Side-chain changes in a minibinder against immunity protein Imm6

The chosen site on immunity protein Imm6 from Thermoactinomyces posed a problem of mixed chemistry. Aromatic and aliphatic groups lay among numerous carboxylates, so a binder had to cover nonpolar surface while accommodating charges that are costly to remove from water.

Target sequence: MKWYDHVSEDAKAAFYLSLTEKVLDKISHYEWFPHVKETMNMCWDWIEEKGWSGHDLYERLDDEESETGLFSIHINEVDAGLDDDEDELAFFCVIDAVAYTVWQACKYEEKGYVPQAIEVVNDEFTDGEFMRKICQIHDYQEKWAERLKQYLIKNHPAGSDKKIQREELLSLIA

Starting 72-residue binder: MEEEILDEFRESVSSASSVEEIIDVLAELFDENGLDFDEFEEEFDRIVDRPTSTKGFIYVYARILLRKFLRR

Here is the predicted structure of the unmutated complex.
């Protein structure tokens, strides 16, 4: 039984978003970083208050009308010659965490519709892909994940509807 | 025209479960519409070959790149 089977659905998304926060400095120097930061904030607003629809969050990844989502940003950076492995790893951590939050938001909604692009973004996929990437970032500390898991299993067990608080989680790994 | 090609892509790729199957769908789509697949495949391979790419997002990358290609 995997660790995420023991915690609430909100706690699963909050875990990856919390760890992502610790590696955002790798990409904070790019002109597009404000889009990443706003998207992270929207994901937390959804976790804490359900403040956005799954569709609103999905558009941060993939907005066909404006072509401004995270996937478009990545393609443009590859075209521009992105060559820093840790910057790209951090960027993919953002994409994985955001996509998982969108997946949870879509499943939370009454209709249960999940966009085709993220249908595979379930618990096992996300834990495998996210952890594979963040472990390659040299600043990453395994104790961050251990602290978050222990706290979430104790305070936000599976089936709990207790609200997640961003600042409390981030204080555990400060 | 571009929306028709993109709609056909969405429909054809809905059952694809691998990068190879997505490539096959794209190659057939390009042939049917008289488009240069070799040029597109070179761009697509740059995204797919990166060590940080994820399988779950390959469809989105393919669609974005296809739209960019069609607008040239």
């Amino acid at each position: 039984m995997k660790w995420y089977d023991h915690v609430s659905e909100d706690a699963k998304a909050a875990f990856y978003l919390s760890l992502t926060e610790k590696v955002l400095d790798k990409i904070s120097h790019y002109e597009w970083f404000p889009h990443v930061k706003e998207t992270m904030n929207m994901c937390w607003d959804w976790i804490e208050e359900k403040g956005w629809s799954g569709h609103d969050l999905y558009e941060r990844l993939d907005d066909e009308e404006s072509e401004t989502g995270l996937f478009s940003i990545h393609i443009n950076e590859v075209d521009a010659g992105l060559d820093d492995d840790e910057d790209e790893l951090a960027f993919f951590c953002v994409i994985d965490a955001v996509a998982y939050t969108v997946w949870q938001a879509c499943k939370y909604e009454e209709k249960g519709y999940v966009p085709q692009a993220i249908e595979v973004v379930n618990d096992e996929f996300t834990d495998g892909e996210f952890m594979r990437k963040i472990c390659q970032i040299h600043d990453y500390q395994e104790k961050w994940a251990e602290r978050l898991k222990q706290y979430l299993i104790k305070n936000h067990p599976a089936g709990s509807d207790k609200k997640i608080q961003r600042e409390e989680l981030l204080s555990l790994i400060a | 025209m571009e929306e028709e090609i993109l709609d056909e892509f969405r429909e054809s790729v809905s059952s694809a479960s691998s990068v190879e199957e997505i490539i096959d769908v794209l190659a057939e789509l390009f042939d049917e519409n008289g488009l240069d697949f070799d040029e597109f495949e070179e761009e697509f391979d740059r995204i797919v070959d990166r060590p940080t790419s994820t399988k779950g997002f390959i469809y989105v990358y393919a669609r974005i790149l296809l739209r960019k290609f069609l607008r040239r």

All structures were computed, and every effect on binding was inferred from those models rather than measured. Each step altered the working design, the best binder so far, and was compared with it.

The first step introduced R63A+R67L, and predicted affinity fell sharply. In helix 4, binder Arg63 had formed salt bridges with target Asp62 and Glu64, and Arg67 with Glu64. The variant could not be placed reliably, perhaps because neither replacement could pair with this acidic loop.

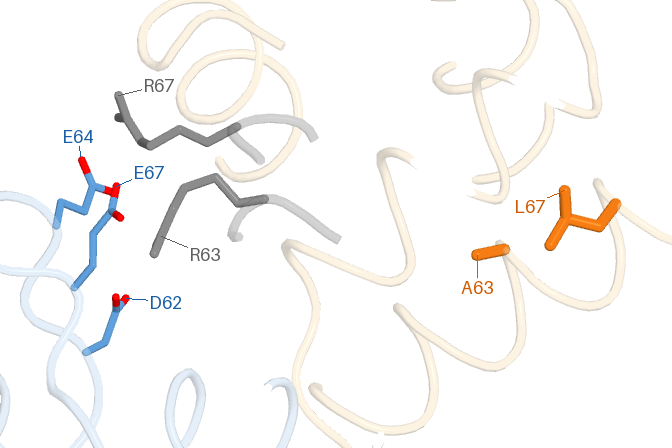
R63A+R67L laid onto the earlier pose near target Asp62, Glu64 and Glu67, with old side chains gray, new ones orange and target residues blue. Dashes in these pictures mark polar contacts in a single prediction; the description keeps to bonds found in a majority of the models.

The R50I+T54A variant showed much poorer predicted binding. In the loop before helix 4, binder Arg50 had lain against target Val78, paired with Glu88 and hydrogen-bonded to the Leu82 backbone, while Thr54 only grazed the target. No dependable complex emerged, although isoleucine could not have made arginine's polar bonds.

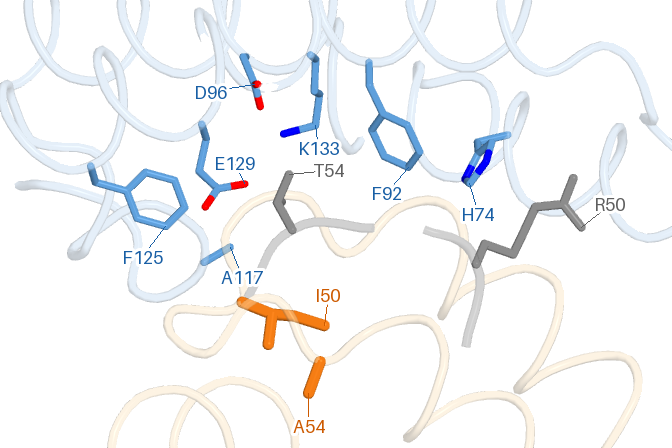
R50I+T54A laid onto the earlier pose near target His74, Phe92 and Asp96.

For modelled binding, L65K+R67K was strongly detrimental, leaving the binder's position uncertain. Binder Leu65 had covered target Ile75, an unfavorable neighbor for a charge. Lys67 retained the charge that had paired with target Glu64, but had less reach than arginine.

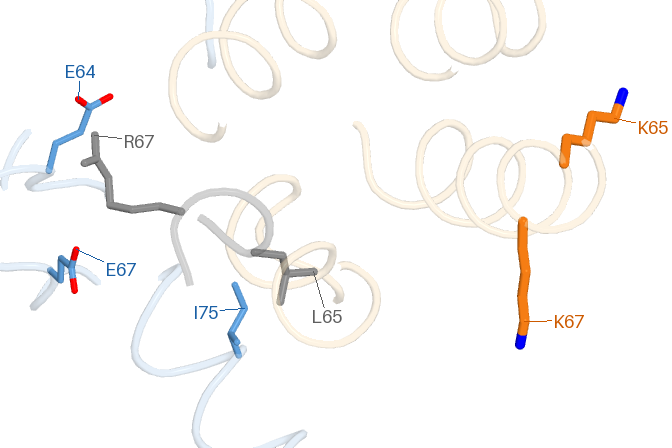
L65K+R67K laid onto the earlier pose near target Glu64, Glu67 and Ile75.

Predicted affinity for V13A+I64L stayed about the same, and the changes were not retained. Binder position 13 still brushed target Gln116, and Leu64 met target Phe71 and Ile75 as isoleucine had, suggesting some tolerance of shape at constant size.

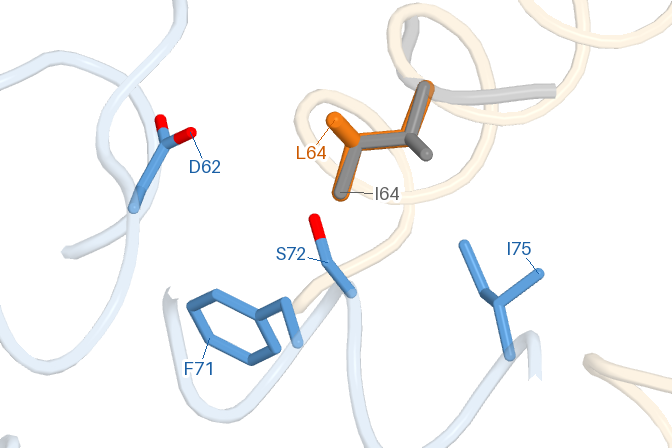
I64L beside target Phe71 and Ile75.

With R50L+L65V, the binder was predicted to fall far short of the working design and had no credible pose. Binder position 50 again lacked a charge for target Glu88, while valine offered target Ile75 a shorter side chain. Their contributions could not be separated.

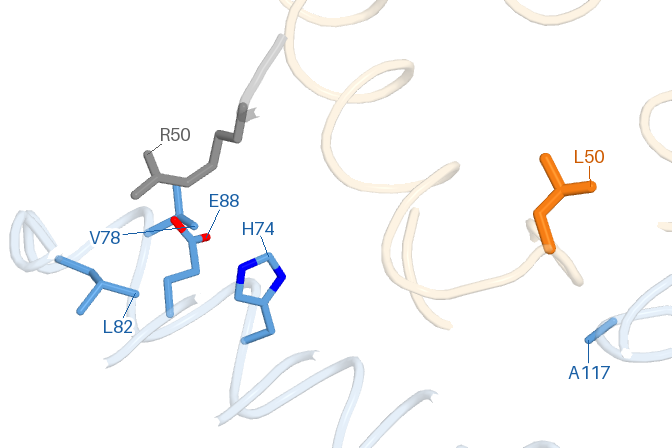
R50L laid onto the earlier pose near target Val78, Leu82 and Glu88.

Once R50E+R67E was in the sequence, expected affinity was lower. Salt bridges gave way to like charges, with binder Glu50 near target Asp79 and Glu88, and binder Glu67 near target Glu64 and Glu67. Repulsion probably contributed.

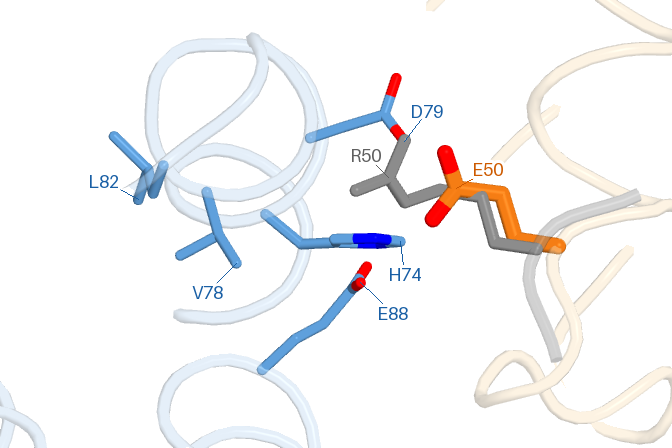
R50E beside target Val78, Asp79 and Glu88.

The next step made F57V+R63Y, and predicted affinity worsened. Binder Phe57, in helix 4, had nestled among target Phe71, Ile95, Ala99 and Val121, whereas valine reached only Phe92, presumably leaving that pocket underfilled. Tyr63 made no lasting contact, although binder Arg67 took over the bridge to target Asp62.

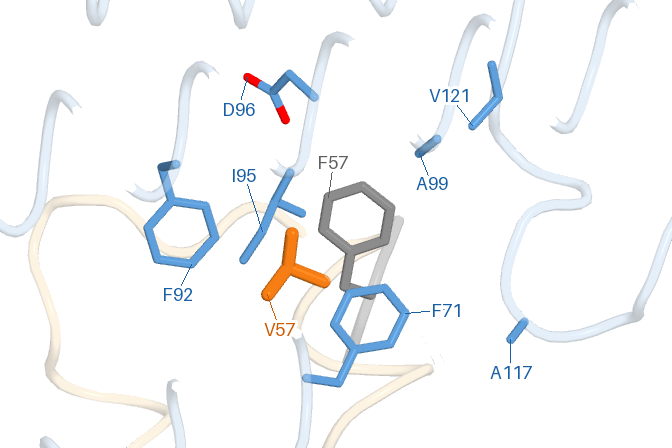
F57V among target Phe71, Phe92, Ile95 and Val121.

The Y61G+R71K variant displayed weaker computed binding. Binder Tyr61 had rested on target Phe71, His74 and Ile75 and hydrogen-bonded to His74, while binder Arg71 had paired with target Glu67. Neither replacement held a contact, and the binder shifted. Glycine may also have loosened helix 4.

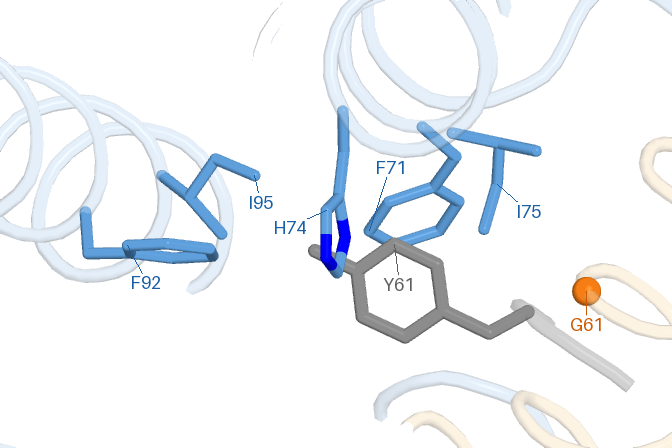
Y61G beside target Phe71, His74 and Ile75.

For predicted binding, D31S+T54N was beneficial, and both changes entered the working design. Binder position 31, in helix 2, made no persistent contact in either form. Where threonine had only skimmed the surface, Asn54 settled against target Phe92, Phe125 and Glu129 and hydrogen-bonded to Asp96. Its amide was the likelier source of the gain, though it was not tested alone.

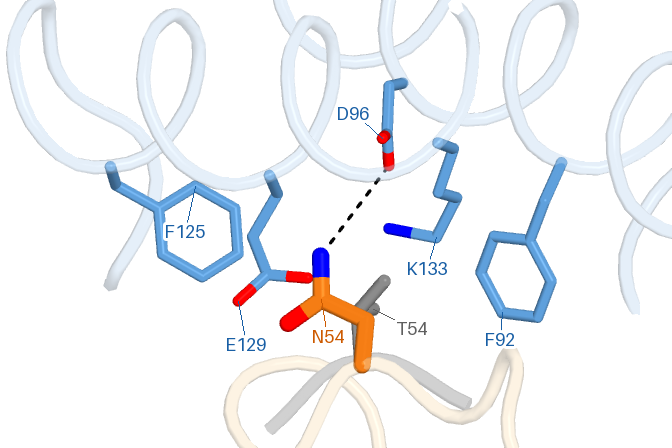
T54N among target Phe92, Asp96, Phe125 and Glu129.

Predicted affinity for P51A+Y61W went down. Binder Ala51 met target Phe92, whereas proline had grazed Arg132. Trp61 kept tyrosine's packing partners but hydrogen-bonded to the target Phe71 backbone instead of His74. Binder Arg50 and Val60 also lost contacts, so a bulkier ring or a looser loop may have disturbed the fit.

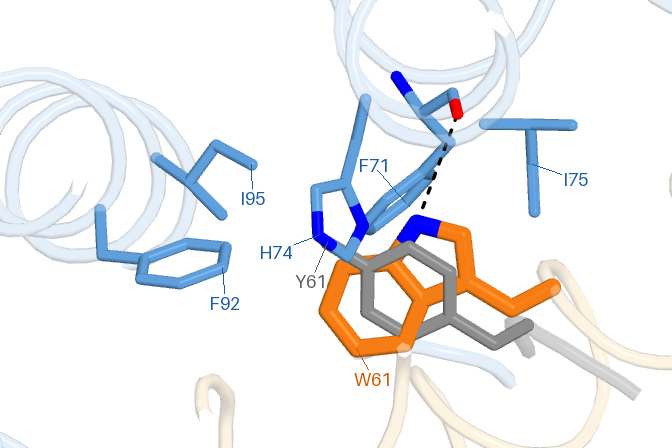
Y61W beside target Phe71, His74, Ile75 and Phe92.

With V60I+L65I, the binder was predicted to outperform the working design, and both changes were carried forward. Binder Ile60 kept target Phe71 and Ala117 and also reached Asp62, while Ile65 remained on Ile75. Elsewhere, binder Ser15 gained contact with target Val120 and a hydrogen bond to the Gln116 backbone. Fuller packing may have seated the binder more closely.

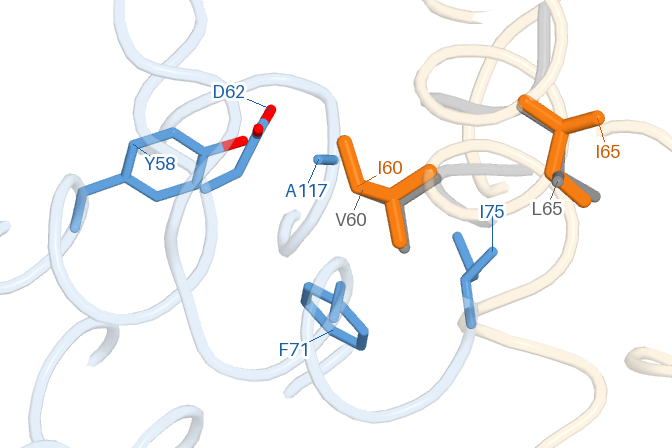
V60I+L65I near target Asp62, Phe71, Ile75 and Ala117.

Once R10A+F57M was present, expected affinity was far lower and no trustworthy complex was obtained. Binder Arg10, in helix 1, had bonded to target Gln116 through its backbone, which alanine retained. Phe57 by then also touched target Phe92 and Phe125, and flexible methionine may have been a poor substitute for its ring.

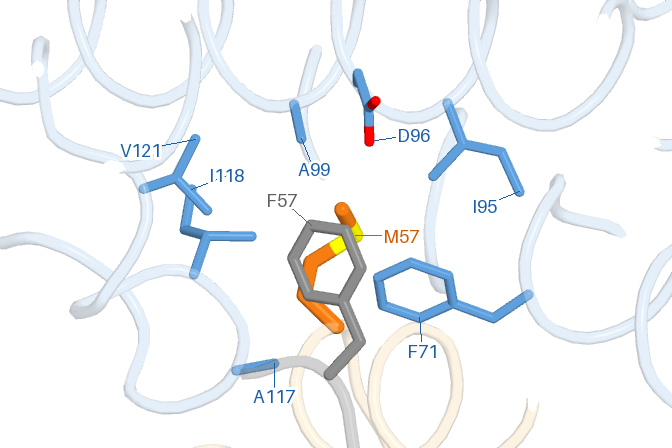
F57M laid onto the earlier pose near target Phe71, Ile95, Ala99 and Val121.

A further step made P51A+I64V, and predicted affinity dropped steeply. Binder Ala51 exchanged a backbone hydrogen bond to target Arg132 for contact with Phe92. The smaller Val64 kept target Ile75 and gained Ser72 but lost Asp62 and Phe71, suggesting that it was too short. Hydrogen bonds from binder Arg10, Val13 and Ser15 to target Gln116 also disappeared.

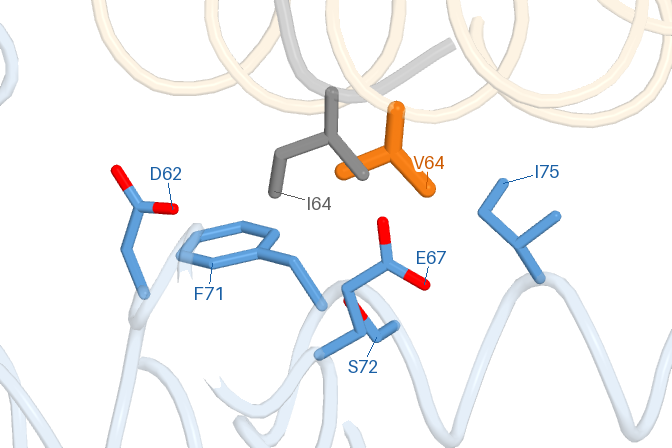
I64V near target Asp62, Phe71, Ser72 and Ile75.

The N54L+G56V variant showed far weaker modelled binding, with no well-defined pose. Leucine could not reproduce the hydrogen bond from binder Asn54 to target Asp96. Valine may also have crowded the space where binder Gly56 had lightly touched target Ala117, Val120 and Phe125.

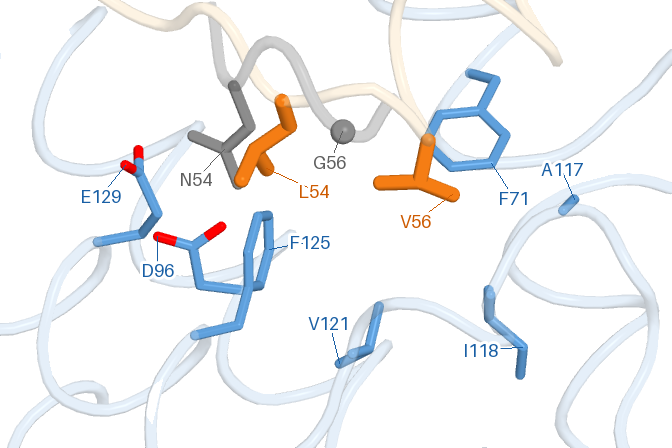
N54L+G56V laid onto the earlier pose near target Asp96, Ala117 and Phe125.

For computed binding, Y59Q+I60K was detrimental. Binder Gln59 preserved a hydrogen bond to target Gln116 but lacked tyrosine's packing against Gln116 and Ala117. Lys60 gained salt bridges with target Asp62 and Glu64 while losing Ala117. The new ion pairs apparently did not offset the lost packing and the loss of other binder bonds to Gln116.

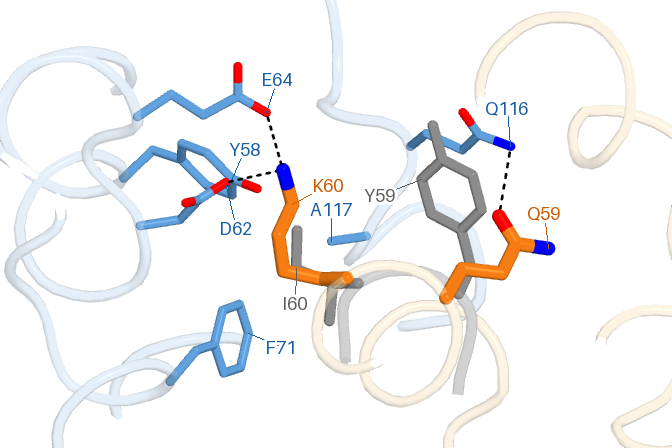
Y59Q+I60K near target Asp62, Glu64, Gln116 and Ala117.

Predicted affinity for S15Y+R46N declined greatly. Binder Tyr15 kept neither of serine's contacts with target Gln116 and Val120, perhaps being too large for that position. In helix 3, neutral Asn46 only brushed target Val78 and Asp79, whereas arginine had formed a salt bridge with Asp79.

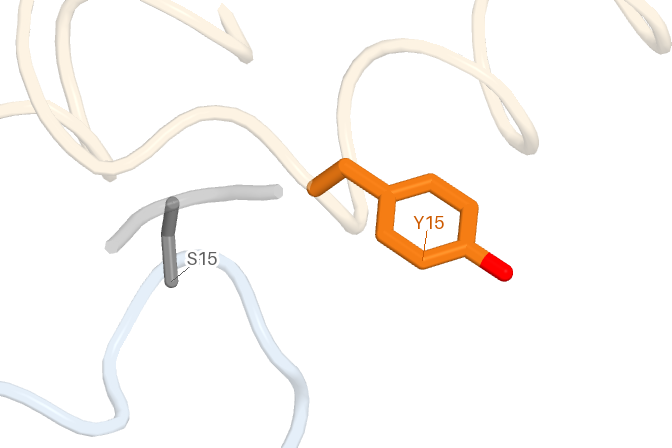
S15Y with the old binder laid onto the new pose and no target residue near enough to be drawn.

With T52V+I60V, the binder was predicted to perform far below the working design. Binder Val52 still touched target Glu88, Leu89 and Phe92 but lacked the hydroxyl that had bonded to Glu88. Val60 kept isoleucine's partners, yet binder Ser15 lost its hold and Tyr59 its hydrogen bond to target Gln116. Small local differences may thus have spread across the interface.

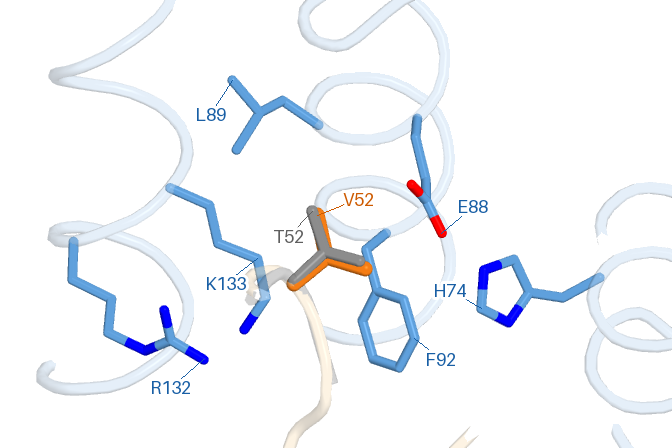
T52V beside target Glu88, Leu89 and Phe92.

Once R50N+K68Y was introduced, expected affinity was much lower. Binder Arg50 had engaged target Val78 and Glu88, and Lys68 had hydrogen-bonded to Asn76. Neither replacement found a stable partner, and the binder moved and lost bonds to target Gln116. Asparagine probably lacked the necessary reach and charge.

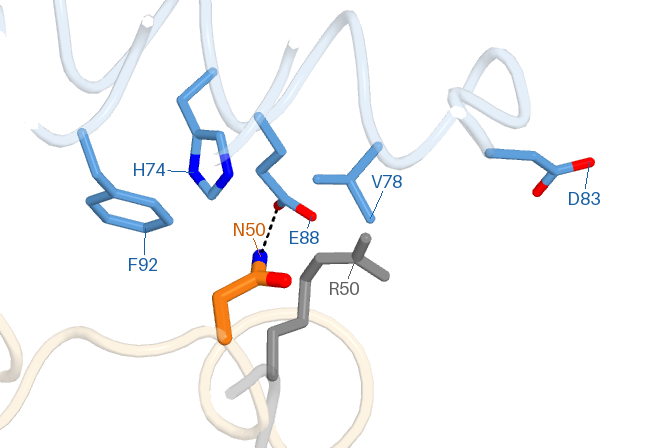
R50N near target Val78, Asp83 and Glu88.

The best design overall combined D31S+T54N with V60I+L65I. It was predicted to bind better than the starting binder, and its interface was modelled with confidence.

Final sequence: MEEEILDEFRESVSSASSVEEIIDVLAELFSENGLDFDEFEEEFDRIVDRPTSNKGFIYIYARIILRKFLRR

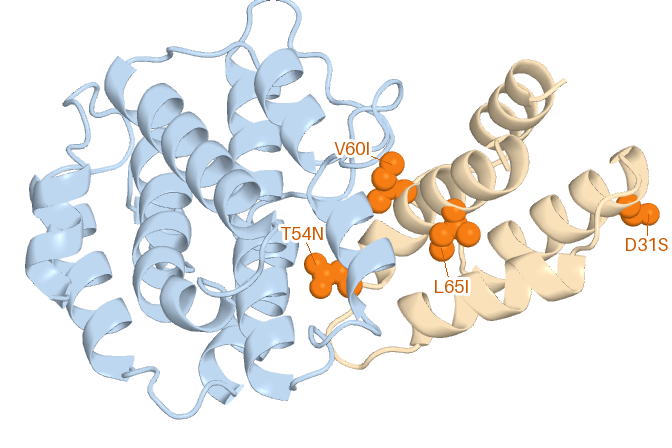
The whole final complex, with the target pale blue, the binder pale orange and side chains differing from the start as orange spheres.

Because changes came in pairs, preferences at single positions remained inferences. The predictions favored a nonpolar face on binder helix 4, with Phe57 in the pocket around target Phe71 and Ile95, Tyr61 against His74, and Tyr59 against Gln116 and Ala117. They favored isoleucine at binder positions 60, 64 and 65 to cover target Phe71 and Ile75, with leucine apparently tolerated at 64.

Around this core, the models favored arginine at binder positions 46 and 50 for target Asp79 and Glu88, and at 63, 67 and 71 for the acidic loop spanning Asp62 to Glu67. Small hydrogen-bonding side chains suited binder positions 15, 52 and 54, facing target Gln116, Glu88 and Asp96 respectively. The predictions argued against replacing those arginines, placing acids beside target carboxylates, shrinking or charging the nonpolar face, adding bulk at binder positions 15 and 56, and giving up Pro51.